Shaping a nanobody against a DUF6922 protein

The target was a DUF6922 domain-containing protein from Bacillota, possibly just one domain of it. The site was a patch of helices and loops that mixed aliphatic, aromatic and charged side chains.

Target sequence: MKKTIPERFKIYFWDVNIDEIDLEKHKRFVIERILNYGDHQALFWLKENYDETMIKEAVKKSRNLTRKTARFWQAYFNLSEEEMRCFTKF

Starting binder, a 122-residue nanobody: QVQLQESGGGLVQAGGSLRLSCAASGTIDSIDVMGWYRQAPGKERELVAGISRDGGTGYADSVKGRFTISRDNAKNTVYLQMNSLKPEDTAVYYCAVVTVDRRPFVERYLYWGQGTQVTVSS

Backbone model:
Amino acid sequence: MKKTIPERFKIYFWDVNIDEIDLEKHKRFVIERILNYGDHQALFWLKENYDETMIKEAVKKSRNLTRKTARFWQAYFNLSEEEMRCFTKF
Amino acid sequence: QVQLQESGGGLVQAGGSLRLSCAASGTIDSIDVMGWYRQAPGKERELVAGISRDGGTGYADSVKGRFTISRDNAKNTVYLQMNSLKPEDTAVYYCAVVTVDRRPFVERYLYWGQGTQVTVSS
Repeated sequence: MKKTIPERFKIYFWDVNIDEIDLEKHKRFVIERILNYGDHQALFWLKENYDETMIKEAVKKSRNLTRKTARFWQAYFNLSEEEMRCFTKF
Repeated sequence: QVQLQESGGGLVQAGGSLRLSCAASGTIDSIDVMGWYRQAPGKERELVAGISRDGGTGYADSVKGRFTISRDNAKNTVYLQMNSLKPEDTAVYYCAVVTVDRRPFVERYLYWGQGTQVTVSS
């Protein structure tokens, strides 16, 4: 059976066709969206579906986190700015 | 605590229009995303439209071109203008609001309205 995003969290994906989202193929997008917009219930769901290593890598490699989201997760994972693409110019 | 007050539902003939409103009140720093869901009898609740703080919108395919979502950030209110209504639009419509608390950390909370009935007769 194919895992899908719970209906209550589809509001965080308001601008895409959610039925076309594959949790494995589009994992970076799903992680980024929930980190940027999700409530604590959505974050709990995220952690049930992706391990912390995957989430940490998304935080490090993404250029799509909002500034406030990036700063929160930087502190959470104890990352330097040099480790995060959101804060590097290149 | 956040309270959502929905209004604007009712009975309308096919081809008609309705405008739904949902005002959020209580302890609110800001609201990132607002939207409307609906649930027809015997069906699962589905997202109808959403709007971000910056004005980006999205719509379910079934309502594109007929429904318009908008928001008034000063009033913490979201609207759904529903035009060219069809019997298949009959449902309970639910407001959904994602609030943001920024101190000391960014935390988000999802709130739901009580729902307002929209009935479209043929």

All structures and binding effects here were computed, and none was measured. Numbering runs sequentially along each chain rather than following an antibody scheme. Each round mutated the best design so far, the current lead, and was compared with it.

The first round tried A96->W + R108->H in the binder's CDR3. A96 grazed target I11, while R108 hydrogen-bonded to the backbone of target N36 and lay against target Y37, G38 and D39. The variant was predicted to bind worse and was dropped. The model could not place it reliably, perhaps because tryptophan was too bulky or histidine lacked arginine's reach.

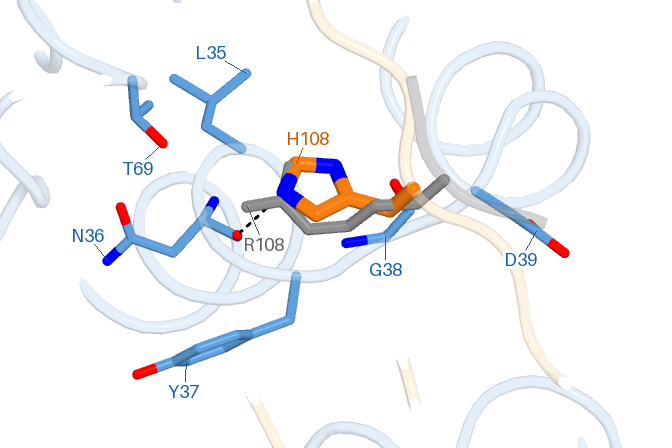
R108->H near target N36, Y37, G38 and D39, with the old side chain gray, the new one orange and target residues blue. The close-ups each come from a single predicted structure, whose polar contacts are dashed; the text goes by what most predictions agree on, which may be fewer bonds.

Round two combined V33->I + G56->S. In CDR1, V33 rested against target I11 and W14, and in CDR2, G56 made a backbone hydrogen bond to that W14. Predicted affinity increased greatly, and this became the current lead. I33 also reached target Y12 and Y37, while S56 kept the backbone bond and added side-chain hydrogen bonding to W14. Fuller hydrophobic packing and the polar contact could both have contributed.

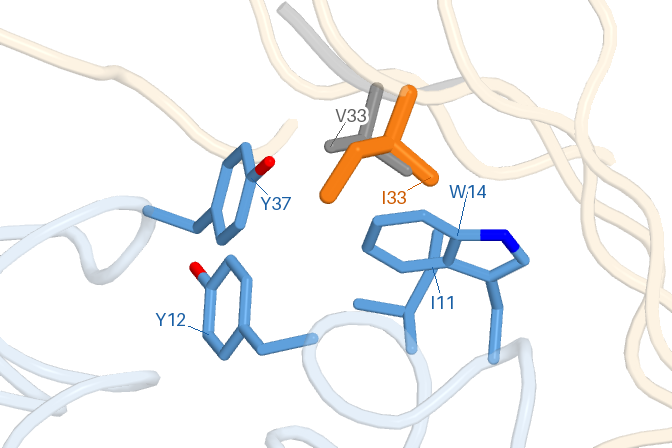
V33->I among target I11, Y12, W14 and Y37.

Next came G35->Y + P104->G. G35, in CDR1, only brushed target I11, and P104, in CDR3, had no lasting contact. By the model, this design was far less likely to bind, and it was set aside. Its pose was uncertain. Tyrosine may have crowded the space beside I11, or glycine may have loosened the loop.

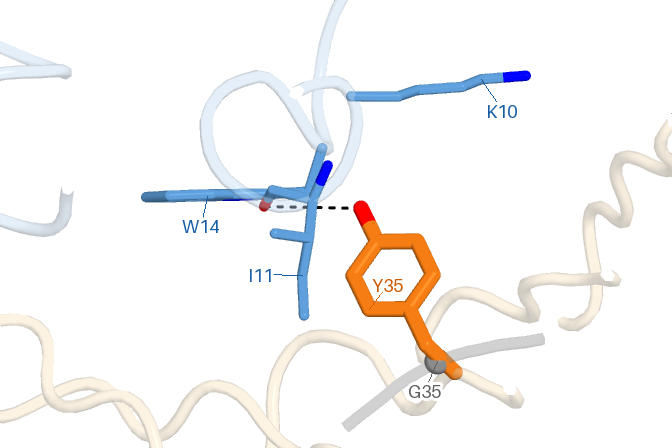
G35->Y near target K10, I11 and W14.

Round four made a single mutation, F105->P, at a CDR3 position with no consistent hold on the target. It was predicted to bind better and was carried forward. The proline made no steady contact either, so contacts did not explain the gain. Its ring may have restrained the loop in a useful shape.

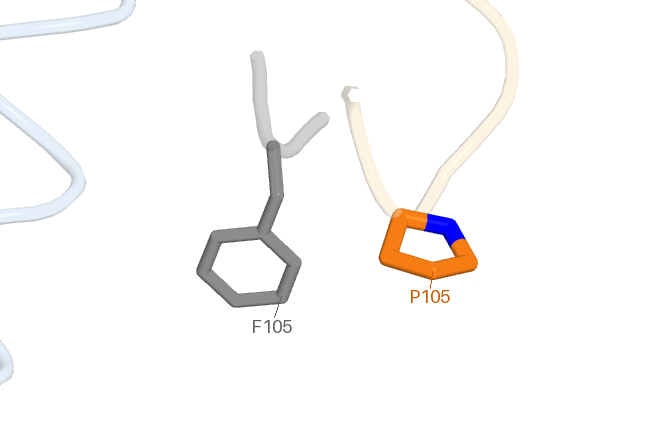
F105->P, with the old binder laid onto the new pose and no target residue close enough to draw.

In round five, the mutations were T57->A + V100->T. T57, in CDR2, lightly touched target W14 and D15, and V100, in CDR3, made no regular contact. Predicted affinity increased, so both were kept. A57 grazed only W14, T100 still had no steady partner, and the binder's framework W112 lost its packing on target R8. None of this accounted for the improvement.

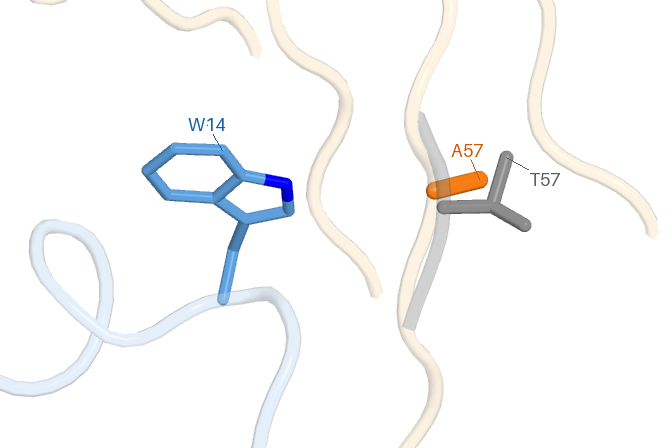
T57->A beside target W14.

Round six tested I51->G + V106->S. I51, in CDR2, skimmed target W14, while V106, in CDR3, had no persistent contact. The pair was predicted to bind worse, and the current lead stayed. G51 still skimmed W14, and S106 brushed target H40 and L43. The binder gained contacts with target E7, but its S56 traded the backbone bond to W14 for a side-chain one, and its R108 stopped packing on target N36 and Y37. Removing the isoleucine may have weakened support for CDR2.

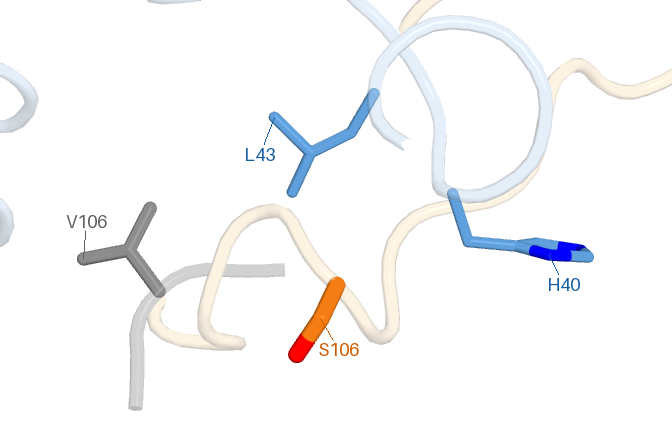
V106->S near target H40 and L43, with the old binder laid onto the new pose.

V98->P + R108->M followed, both in CDR3. V98 sat against target I11, Y12 and Y37. R108 by then hydrogen-bonded to target T69 as well as the N36 backbone, and packed along target N36, Y37 and G38. Predicted affinity decreased sharply, with no dependable pose, and the variant was discarded. Proline could have distorted the backbone, and methionine could not supply arginine's hydrogen bonds.

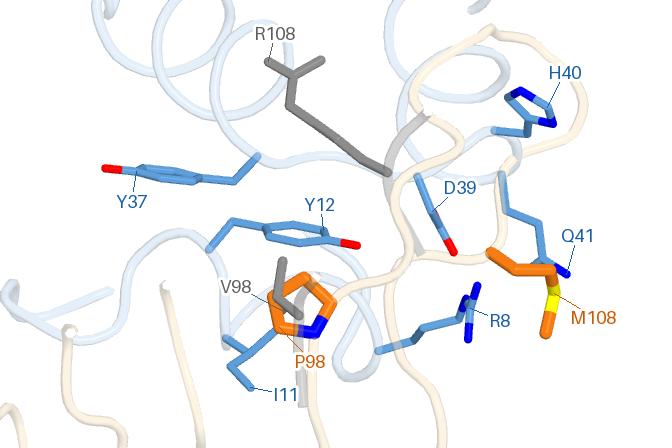
R108->M + V98->P laid onto the earlier pose, with target residues including I11, Y12, Y37 and D39.

Round eight introduced G58->D + V98->D. G58, in CDR2, was at the fringe of target W14 and D15, and V98 lay against target I11, Y12 and Y37. The model rated this design much less likely to bind, so it went no further. No convincing pose emerged. Burying a charge at binder position 98 was probably costly, and D58 may also have repelled target D15.

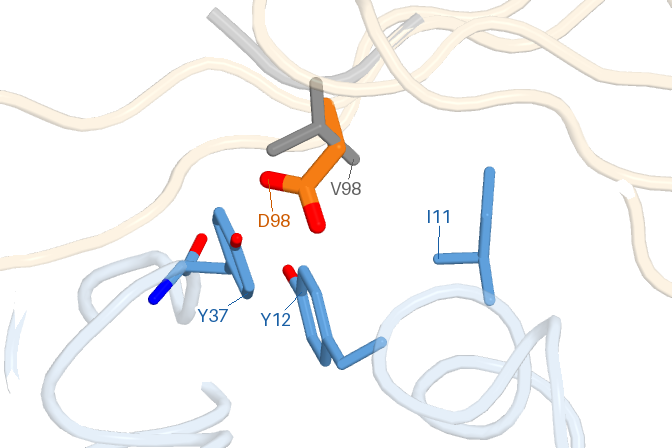
V98->D laid onto the earlier pose beside target I11, Y12 and Y37.

For round nine, the mutations were S52->T + A96->V. S52, in CDR2, leaned on target W14, and A96 just reached target I11. Predicted affinity was about the same, leaving the current lead in place. T52 kept the W14 contact and V96 packed more fully on I11. Among other shifts, the binder gained contacts with target E7, while its L110 left target R8. Modest extra bulk seemed to fit without a net benefit.

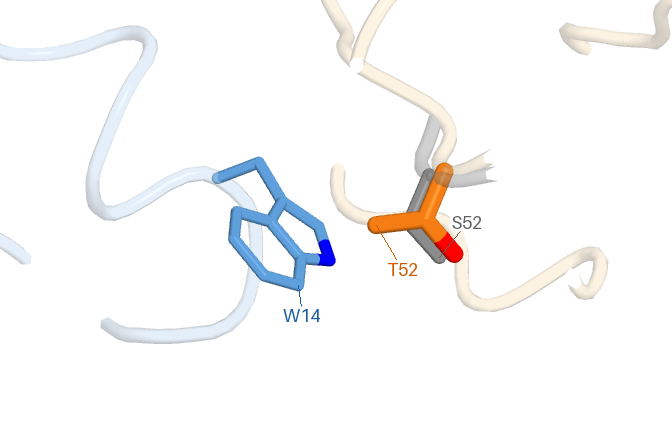
S52->T against target W14.

Round ten tried E107->D alone, in CDR3, where the glutamate hydrogen-bonded to target H40. The variant was about as likely to bind, by the model, and was not adopted. Aspartate kept the bond, suggesting that either length of acidic side chain could serve.

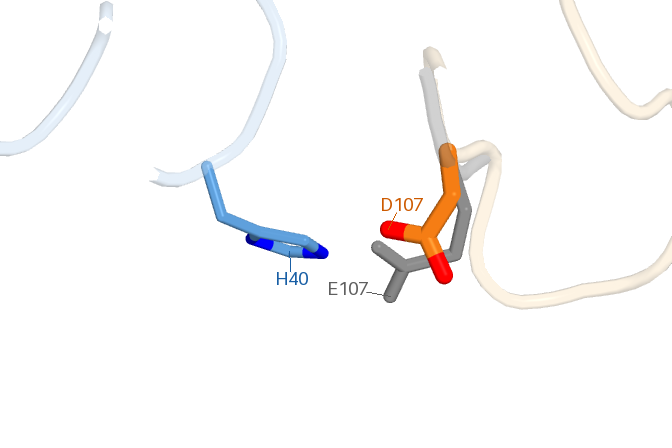
E107->D beside target H40.

Round eleven brought S52->N + Y59->K + R108->K. In CDR2, S52 packed against target W14 and Y59 grazed it, while R108 bonded to target N36 and T69. Predicted binding hardly changed, and the current lead remained. N52 and K59 kept similar contacts. K108 lost the hydrogen bonds but still lay along target N36, Y37 and G38, and binder L47 gained a backbone bond to target E7. Arginine's bonds therefore looked dispensable in this combination.

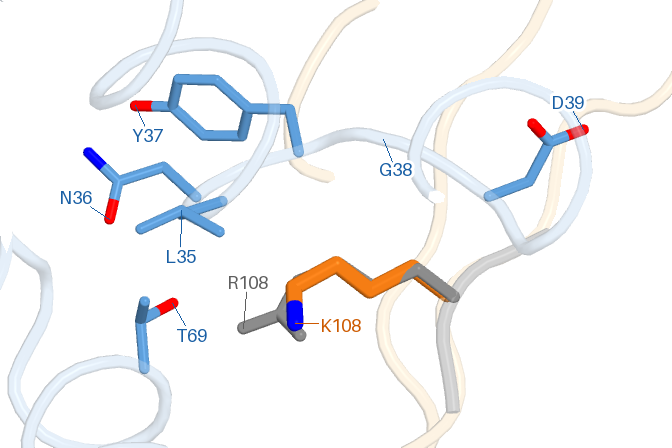
R108->K near target N36, Y37, G38 and T69.

In round twelve, S56->G + T100->V restored two starting residues. S56 at this stage held target W14 through a backbone hydrogen bond, and T100 had no stable contact. Predicted affinity decreased, so the reversions were rejected. G56 kept the bond and V100 found no partner, although binder L110 lost its packing on target R8. Glycine's flexibility might have mattered, but the two effects could not be separated.

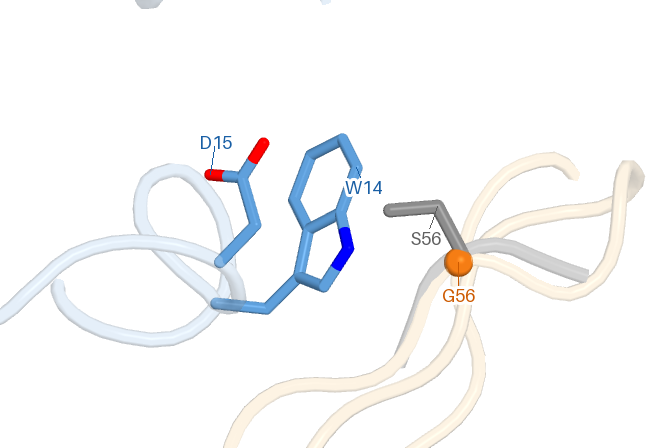
S56->G near target W14 and D15.

Round thirteen paired S56->F + Y109->K. S56 had its backbone bond to target W14, and Y109, in CDR3, lightly touched target D39. This design was less likely to bind, by the model, and was not kept. F56 retained the bond, K109 formed no salt bridge with D39, and binder V106 gained packing on target K68. The contacts left the decline unexplained.

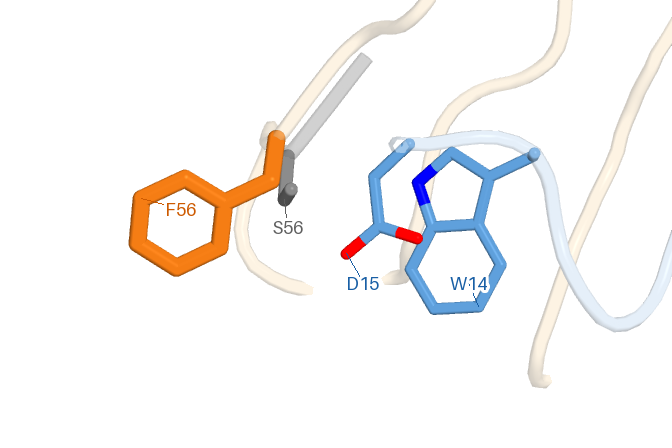
S56->F near target W14 and D15.

Then came D32->Y + G35->E, both in CDR1. D32 rested on target Y37, and G35 was marginally in touch with target I11. The variant was predicted to bind much worse and was abandoned, with its position on the target unresolved. As with the earlier tyrosine, binder position 35 may have lacked room for a large side chain, though Y32 could also have been responsible.

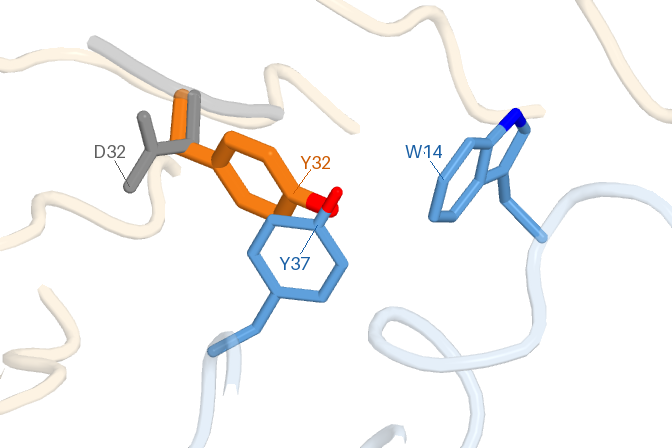
D32->Y laid onto the earlier pose near target W14 and Y37.

Round fifteen tested G50->D + R108->K. G50, in CDR2, brushed target W14, and R108 lay along target N36, Y37 and G38, bonding to N36 and T69. Predicted affinity fell steeply, and the current lead was retained. No reliable pose was found. Since K108 had been tolerated in round eleven, the likelier cause was D50, which added bulk and charge beside the target's tryptophan.

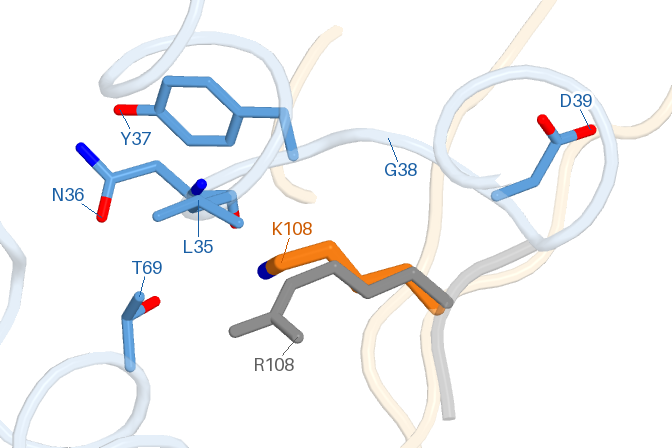
R108->K laid onto the earlier pose near target N36, Y37, G38 and T69.

Round sixteen combined S56->R + P104->V + V106->P. S56 was bonded through its backbone to target W14, while neither CDR3 residue had a steady contact. The design was predicted to bind better and became the current lead. R56 kept the bond and formed a salt bridge with target D15, despite the like charge of target R33 nearby. V104 had no regular partner, but P106 packed on target K68, and P105 now met target F72. The charge pair and a reshaped CDR3 were both plausible contributors.

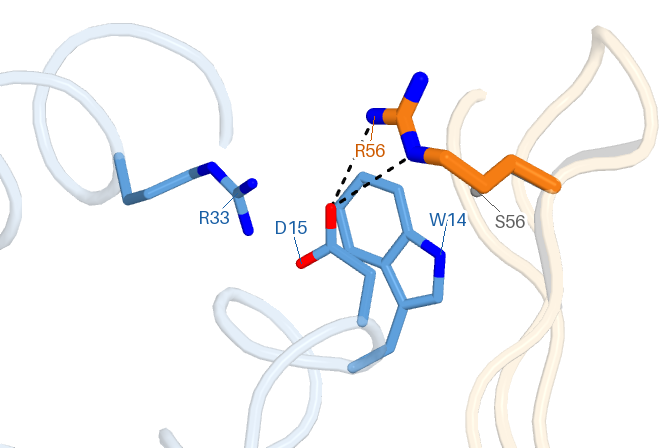
S56->R near target W14, D15 and R33.

In round seventeen, V98->S alone replaced the valine nestled against target I11, Y12 and Y37. By the model, it was far less likely to bind, and the valine stayed. There was no trustworthy pose. This isolated the position and suggested that the patch needed a branched, hydrophobic partner, consistent with the earlier proline and aspartate variants.

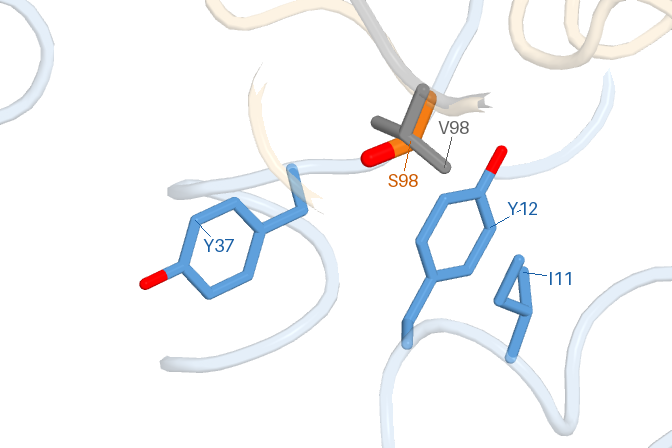
V98->S laid onto the earlier pose beside target I11, Y12 and Y37.

Round eighteen tried G50->M + R108->P. G50 lay at the edge of target W14, and R108 still bonded to target N36 and T69. Predicted affinity decreased greatly, and neither mutation was kept. The model could not settle on a pose. Methionine may have overfilled the space by W14, while proline removed the long basic side chain and may have bent CDR3.

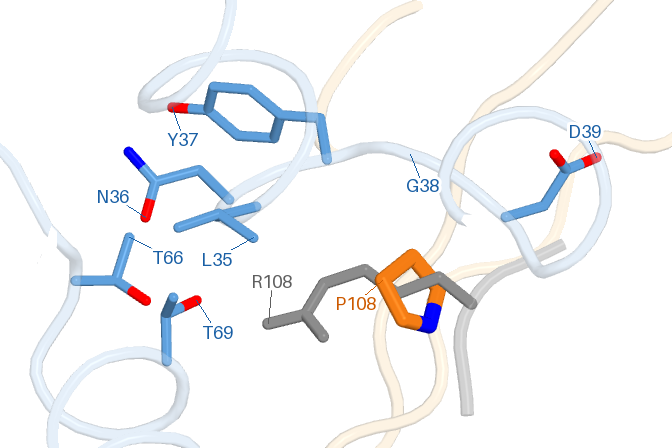
R108->P near target N36, Y37, G38 and T69.

The best design came from round sixteen and carried V33->I + G56->R + T57->A + V100->T + P104->V + F105->P + V106->P. It had a confidently modelled interface and was predicted to bind far better than the start.

Final sequence: QVQLQESGGGLVQAGGSLRLSCAASGTIDSIDIMGWYRQAPGKERELVAGISRDGRAGYADSVKGRFTISRDNAKNTVYLQMNSLKPEDTAVYYCAVVTTDRRVPPERYLYWGQGTQVTVSS

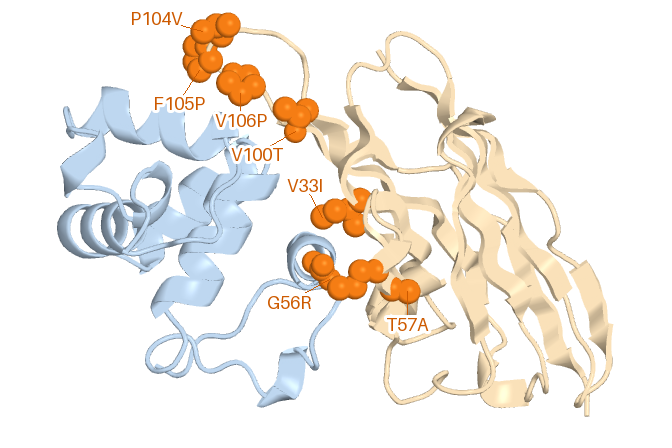
The final complex, with the target pale blue, the binder pale orange and side chains that differ from the start as orange spheres.

The predictions favored covering target I11, Y12, W14 and Y37 with branched, hydrophobic side chains, namely the binder's I33 and V98. The binder's framework helped, with its Y37 hydrogen-bonding to the backbone of target E7, R8 and I11, and its L47 packing on target K10 and I11. Around that core, the favored design had a small residue at binder position 52 against target W14, and an arginine at 56 that bonded through its backbone to W14 and paired with target D15. A long basic side chain suited binder position 108, along target N36 to G38, and prolines at 105 and 106 met target F72 and K68.

The clearest thing to avoid was losing the valine at binder position 98, particularly to a polar residue. The predictions also disfavored designs with large or charged replacements for the binder's G35 and G50, or with histidine, methionine or proline at 108, although those mutations were only ever tested alongside others.